# A helical minibinder against a bacterial aldo/keto reductase

A phenylalanine on one helix of the target, a bacterial aldo/keto reductase, was the landmark of this binding site. Leucines and another phenylalanine extended the nonpolar surface nearby, with charged side chains around it.

Target sequence: MPPGVLGRTNRAFPPVWLALGVPSAPEETEPMLALAREAGVPLDITAQPGLWGGRMRGSEDFFSVIGPSHHERATEHSHAIDLTQAHLIETLSAIGREWIDIYWLRIRRPLEEFQIDGALEALESARQDGHVRYLGLACDGPGLSALSVWQFHDAFELLMVDGSDENEAYRTLSSFAAERRVGIVHRVASTAEITAFPSLVTVRNERDVRSALEAGA

Starting binder sequence: NTRSKVEVLREAIEGENGSPELREFKKLIKDALENGTEEEKAEAREAQEIQAKLVKAVRRELARARRR

Co-folded model of the target and the binder:
């Protein structure tokens, strides 16, 4: 299947992306990595940034990371900035370069205005400085929480929704994202769950990688 | 490309008919409170409470901007 332009990124992306999970066994790491790098698709390293970032240190591969939502612990605006910056710095250190291609702001629950604002200030500043190429919103909980962020913030070039979840709020949010030309990525736990493209598919061994890449062929 | 923060906030709460996003948020809240499981209702109440705080903060910020 040919690559398609993903919203207002104005960039063509392959239909399948790989979320490099915790390898099912240590010996799977090298075969997974070899296939993933040969394929040249976006690689999400959230599950093991030290492992995958270390093995691909300094590479030109396209990396994606979903933030851990540390801004949820913020007690004030500046604290949210600091927590988000700290994670970004840790990520860049793990991959051995001064930028990441996508940073996804993860929303798991309803958040205070200062928590969202602080996290976004850190990330928008990083994007302006060239440390984050694309900023995404990752829905990882009740869709109402992500919709609350969406209606007051227009910072995102990309939206991630759970591709296996029948969630009315996610469908509503996806519709609004399309209207603003925000690219939509469908997160799925396996190749069997793919219902739309592009999909970010979790892989844990060589067979998973082959299956995911074949589904995008 | 991206709108300024003030532009986004103004459009969300001061548009002639309100934003489509705000109307859909209210609809989803109402549906969850009326027809949801107890977990869905609890999630909706929390989201509604935090949304109300956000809207209040936004209105204060916009009012402050006008006084300049």

All structures described here were computed, and every gain, loss or neutral effect was likewise an estimate rather than a measurement.

The binder had 68 residues and three helices. The first met the landmark ring, target Phe152, and the second lay across target Leu144 and Phe176. The third reached both Phe152 and the target stretch from Pro110 to Glu113. Each candidate carried a single swap in the binder and was compared with the current lead, the best design up to that point.

## The second helix beside target Phe176

E24A, in the binder's second helix, was predicted to be helpful. Glu24 had rested against target Thr172 and Phe176, whereas alanine reached only Phe176. A carboxylate is costly to shield from water without a positive partner, so trimming it may have relieved a penalty while leaving a methyl group by the ring. Alanine also favors helices. This candidate became the current lead.

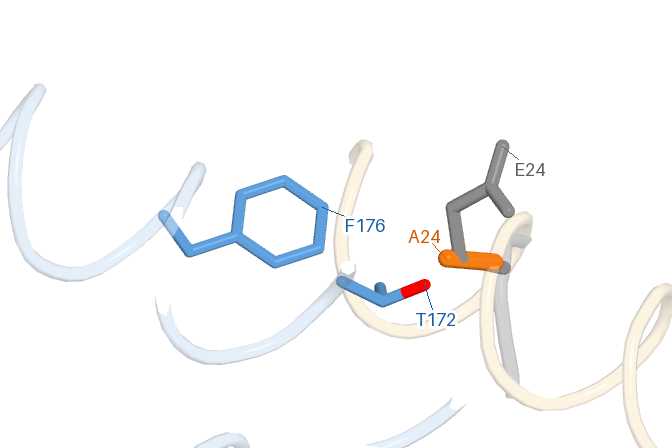
E24A beside target Thr172 and Phe176, with the old side chain in gray, the new one in orange and target residues in blue. Only one of the repeated predictions is pictured each time, with dashes for its possible hydrogen bonds; only those that persist from model to model count as bonds in the text.

## The acidic edges of the site

R3E, in the loop before the binder's first helix, gave a poorer predicted binder. Arg3 had formed a salt bridge and a backbone hydrogen bond with target Asp154, while also lying against the like-charged target Arg180. Glutamate held no lasting contact with either. Reversing the charge probably turned attraction to Asp154 into repulsion, and no pairing with Arg180 arose to compensate. Arg3 stayed.

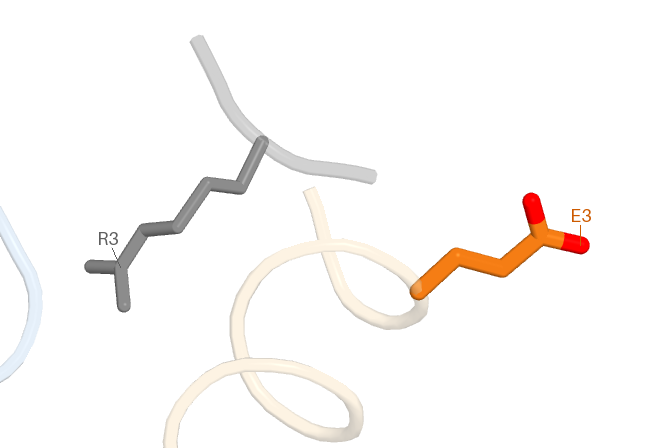
R3E, with the old binder superimposed on the new pose.

K53E, a charge reversal in the third helix, was predicted to be harmless. Lys53 had paired with target Glu112, and glutamate gave up that salt bridge without finding another partner. The pair may have been worth little, as is common when water competes for both charges. With nothing gained, the current lead kept Lys53.

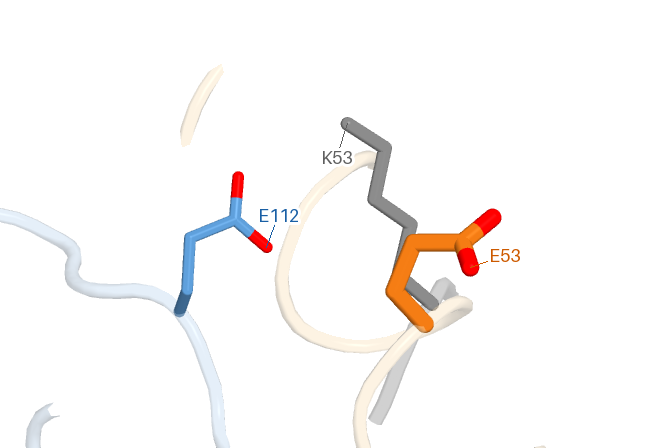
K53E and target Glu112.

## The target helix from Leu144 to Phe152

The predicted effect of Q51Y, in the binder's third helix, was negative. Gln51 had hydrogen-bonded to target Ser148 and Gln151 and leaned against Phe152. The tyrosine candidate could not be placed reliably on the target, so its contacts were unknown. A bulky, rigid ring may have been unable to fit where a slim amide reached polar partners. The swap was dropped.

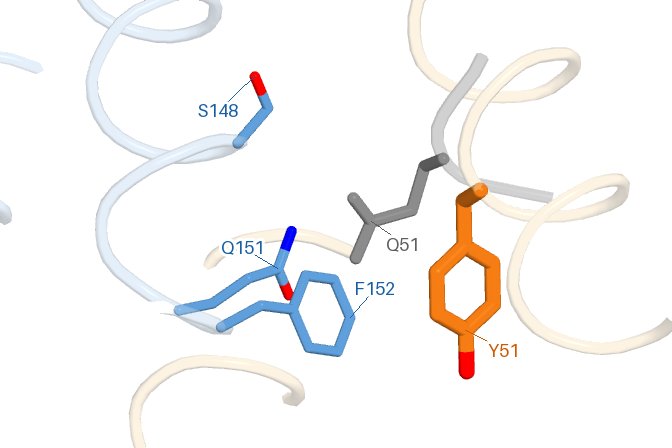
Q51Y with target Ser148, Gln151 and Phe152.

L28K, in the second helix, was predicted to be very harmful. Leu28 had nestled among target Leu144, Glu168, Ala169 and Thr172, and no dependable binding arrangement emerged with lysine. Although Glu168 offered a possible charge partner, leucine had probably been covering mostly nonpolar atoms, where an ammonium group would be expensive to bury. The current lead retained Leu28.

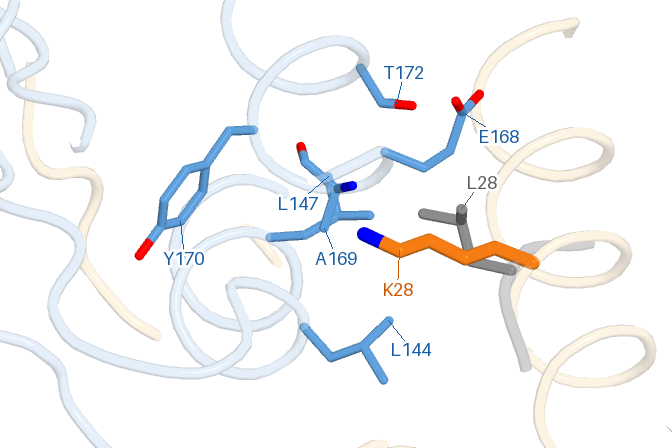
L28K, with the variant overlaid on the earlier design's pose, among target Leu144, Leu147, Glu168, Ala169, Tyr170 and Thr172.

## Around target Arg180

Shortening an acidic side chain in the first helix with E11D had a neutral predicted effect. Glu11 had only grazed target Arg180, and aspartate made no persistent target contact. There was apparently little to lose at this peripheral position, and the swap was not carried forward.

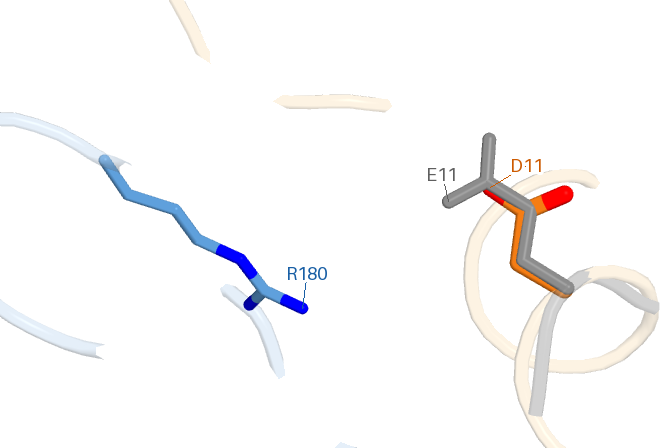
E11D and target Arg180.

E21L, near the start of the second helix, made a poorer predicted binder. Glu21 had lain against target Phe176 and formed a salt bridge with Arg180, while the leucine candidate's placement was uncertain. Leucine could in principle cover an aromatic ring, but it lacks glutamate's charged tip, which may have suited this border between nonpolar and positive surface. The swap was set aside.

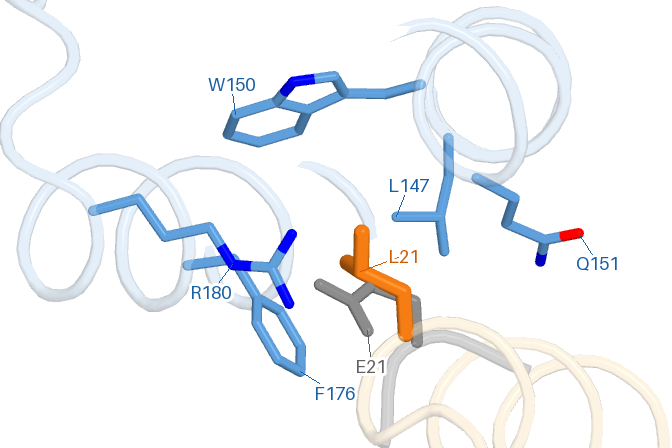
L21 in the E21L swap, with target Leu147, Trp150, Gln151, Phe176 and Arg180.

At the same position, E21P was predicted to be harmful. This candidate also lacked a trustworthy pose to compare with the glutamate's contacts at Phe176 and Arg180. Proline restricts the backbone, but since leucine had fared poorly too, the simpler inference was that both missed something glutamate supplied. Glu21 remained.

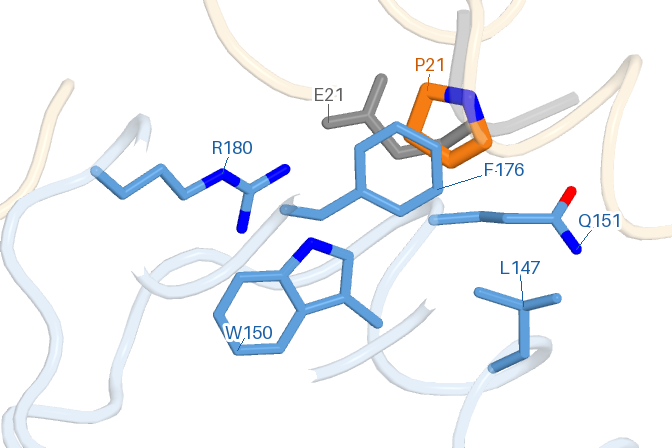
E21P with target Leu147, Trp150, Gln151, Phe176 and Arg180.

## Around target Phe152 and Gln151

L9R, in the first helix, produced a better predicted binder. Leu9 had touched only target Phe152. Arginine preserved that contact and added salt bridges to target Glu113 and Asp117. Its hydrocarbon stem could apparently stand in for leucine while its charged end reached the acidic patch beyond. Elsewhere, binder Glu21 met target Gln151, and binder Glu46 paired with target Arg109. The candidate took over as the current lead.

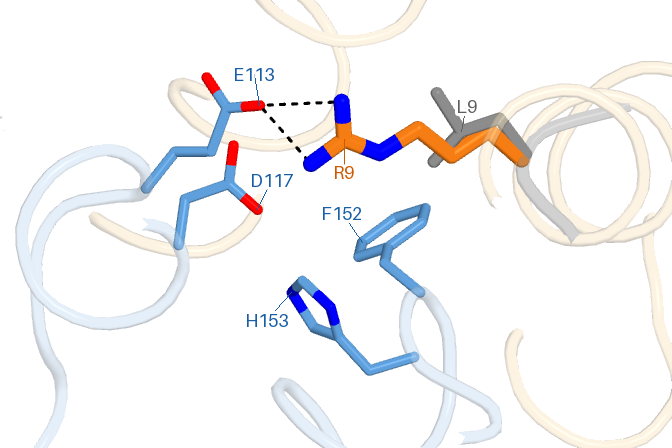
L9R with target Glu113, Asp117, Phe152 and His153.

One helical turn along, the predicted effect of I13L was positive. Both isoleucine and leucine sat against target Phe152, and the bridge from binder Glu46 to target Arg109 disappeared, so the contacts did not explain the gain. Leucine branches farther from the backbone and may have suited the helix or the ring better. Leu13 joined Ala24 and Arg9 in the current lead.

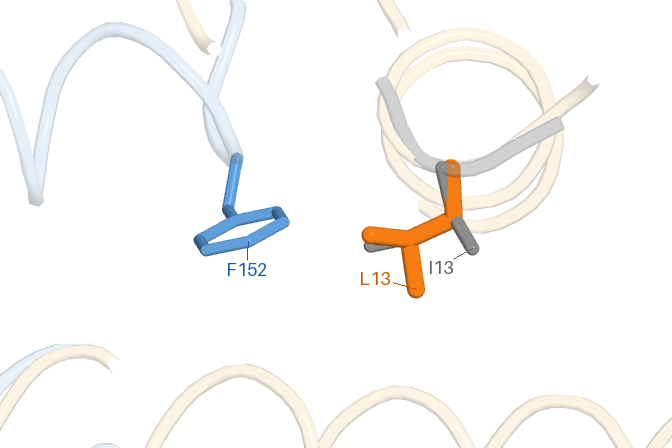
I13L beside target Phe152.

L22V, in the second helix, was predicted to be helpful. Leu22 had scarcely reached target Gln151, yet the smaller valine settled against it. Binder Phe25 gained contact with target Ser148 and Gln151, as did binder Leu54 with target Glu112. In exchange, binder Glu21 left Gln151, and binder Gln51 lost its hydrogen bond to Ser148. Removing bulk may have let the helix seat more snugly. This candidate became the current lead.

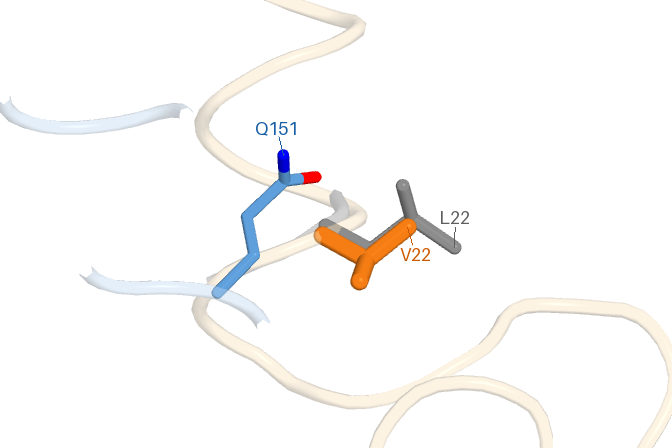
L22V beside target Gln151.

## The target loops at Asp154 and Pro110

R3E, now applied to this lead, had a strongly negative predicted effect. Arginine's salt bridge and backbone hydrogen bond to target Asp154 vanished again, and glutamate found no stable partner. This time the losses spread: binder Lys5 parted from target Asp117, and binder Val8 from target Phe152 and His153. Arg3 seemed to help hold the start of the first helix in place, and it was kept.

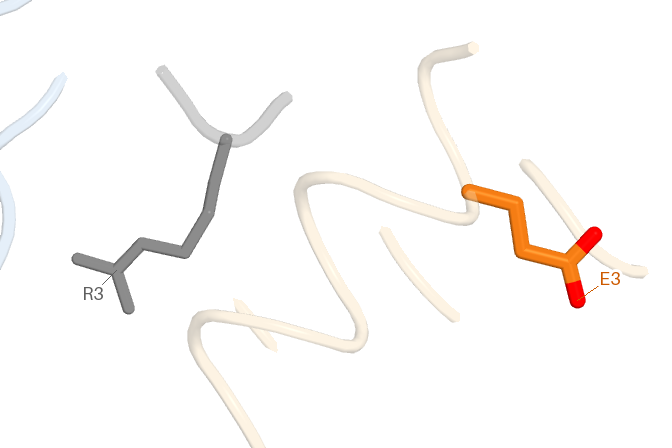
R3E, shown with the old binder overlaid on the new pose.

E46Y, in the third helix, left predicted binding about the same. Like glutamate, tyrosine rested on target Pro110, and it added hydrogen bonds to target Arg109 and the Pro110 backbone. Binder Glu21 also regained target Gln151. However, binder Ala47 lost touch with target Leu144, and binder Asp31 came near the like-charged target Glu168. These changes may have cancelled out, or the new bonds may merely have replaced bonds to water. Glu46 stayed.

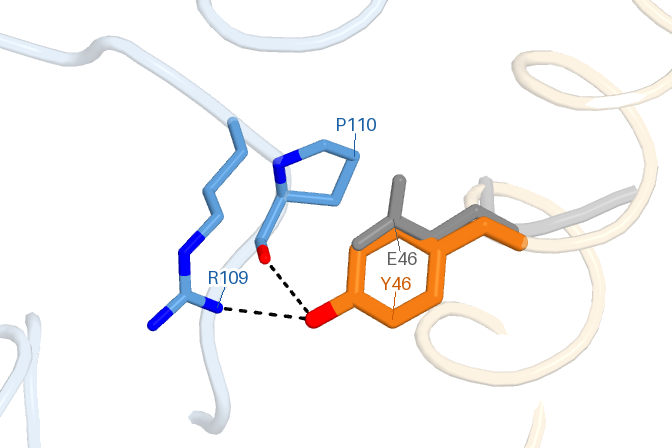
E46Y with target Arg109 and Pro110.

## Target Trp150 and Phe176

Made in the lead that carried Val22, E21P gave a far poorer predicted binder. Here Glu21 had contacted target Trp150 and Phe176, without its earlier salt bridge, and proline kept only Phe176. Binder Arg3 lost its salt bridge and backbone hydrogen bond to target Asp154, and binder Asp31 approached target Glu168, although binder Arg9 gained packing against target Glu113. Glutamate's value thus seemed to go beyond a charge pair, perhaps to how its length and polarity positioned the binder. The swap was rejected.

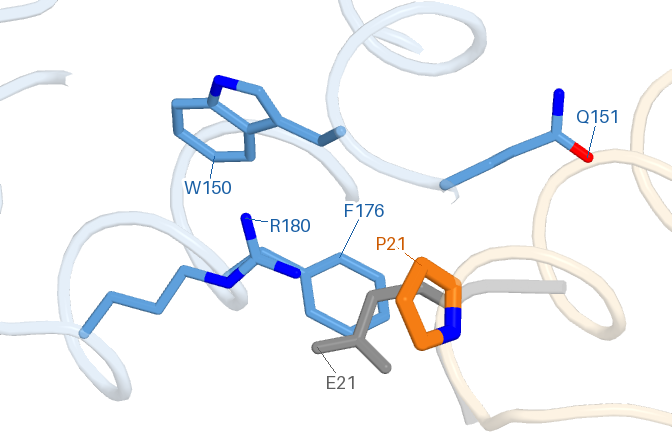
E21P with target Trp150, Gln151, Phe176 and Arg180.

## The binder's amino terminus

T2D was predicted to be harmless. Thr2, in the opening loop, had touched target Arg8, but aspartate formed no steady interaction despite its complementary charge. Elsewhere, binder Arg9 slipped off target Phe152, binder Ile50 met target Glu112, and binder Asp31 neared target Glu168. A mobile chain end may have contributed little with either residue. The current lead was unchanged.

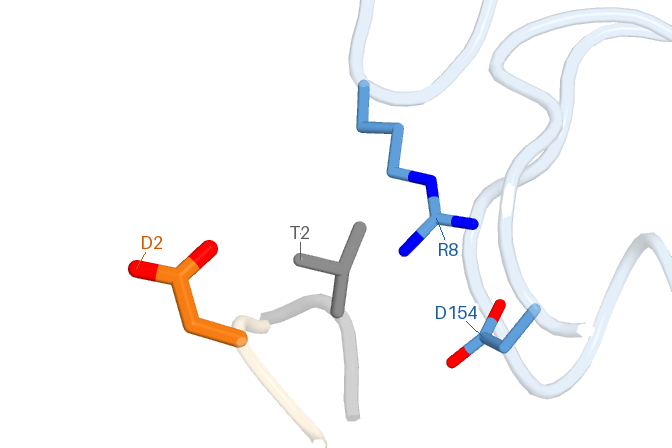
T2D with target Arg8 and Asp154.

## The third helix near target Leu144

For A44G, in the binder's third helix, the predicted effect was strongly negative. Alanine and glycine each only brushed target Leu144, so local contacts offered no explanation. Farther away, binder Arg3 lost its salt bridge and backbone hydrogen bond to target Asp154, while binder Arg9, Val22 and Ile50 gained packing against target Glu113, Phe152 and Glu112, respectively. Glycine tends to destabilize helices, and losing the methyl group may have loosened the binder's own fold. Ala44 was retained.

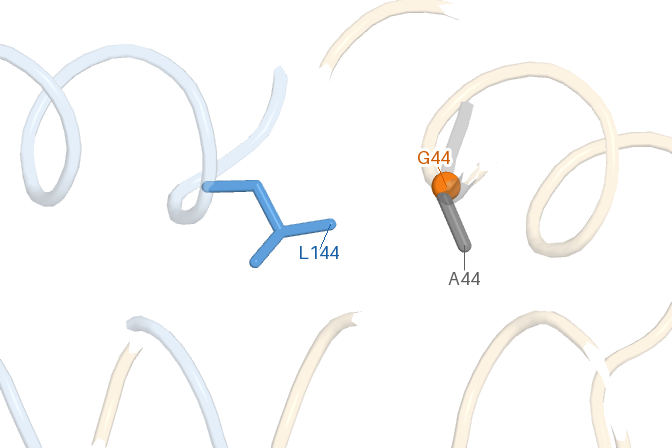
A44G beside target Leu144.

## The interface as a whole

The best design combined E24A, L9R, I13L and L22V. It was a far better predicted binder than the start, and its interface was modelled with confidence.

Final binder sequence: NTRSKVEVRREALEGENGSPEVRAFKKLIKDALENGTEEEKAEAREAQEIQAKLVKAVRRELARARRR

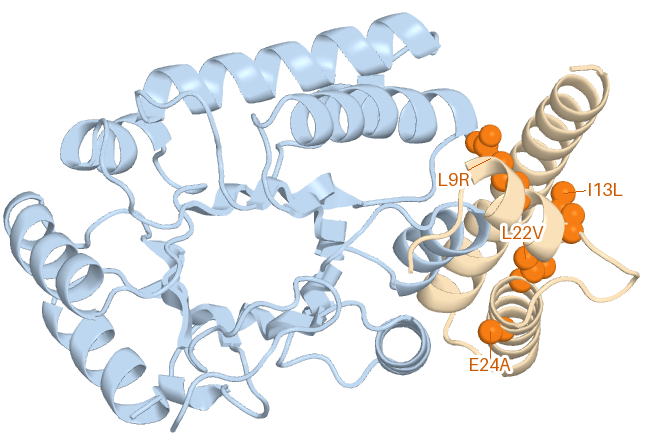
The final complex, with the target in pale blue, the binder in pale orange and the side chains that differ from the start as orange spheres.

The predictions favored nonpolar cover for the target's hydrophobic surface. Binder Val8, Ala12, Leu13, Leu54 and Val58 surrounded target Phe152, while binder Phe25, Leu28, Ile29 and Ala47 covered target Leu144. Of these, only positions 13 and 28 were varied, and leucine was preferred at both. Smaller side chains were favored at binder positions 22 and 24, with valine by target Gln151 and alanine by target Phe176.

Among the binder's polar positions, the predictions favored arginine at 3 for target Asp154, arginine at 9 for target Glu113 and Asp117, glutamate at 21 beside target Trp150 and Phe176, and glutamine at 51 for target Gln151. Positions 2, 11, 46 and 53 tolerated the swaps tried without benefiting. The changes to avoid, by these predictions, were an acid at 3, leucine or proline at 21, lysine in the nonpolar seat at 28, a bulky ring at 51 and glycine within the helix at 44.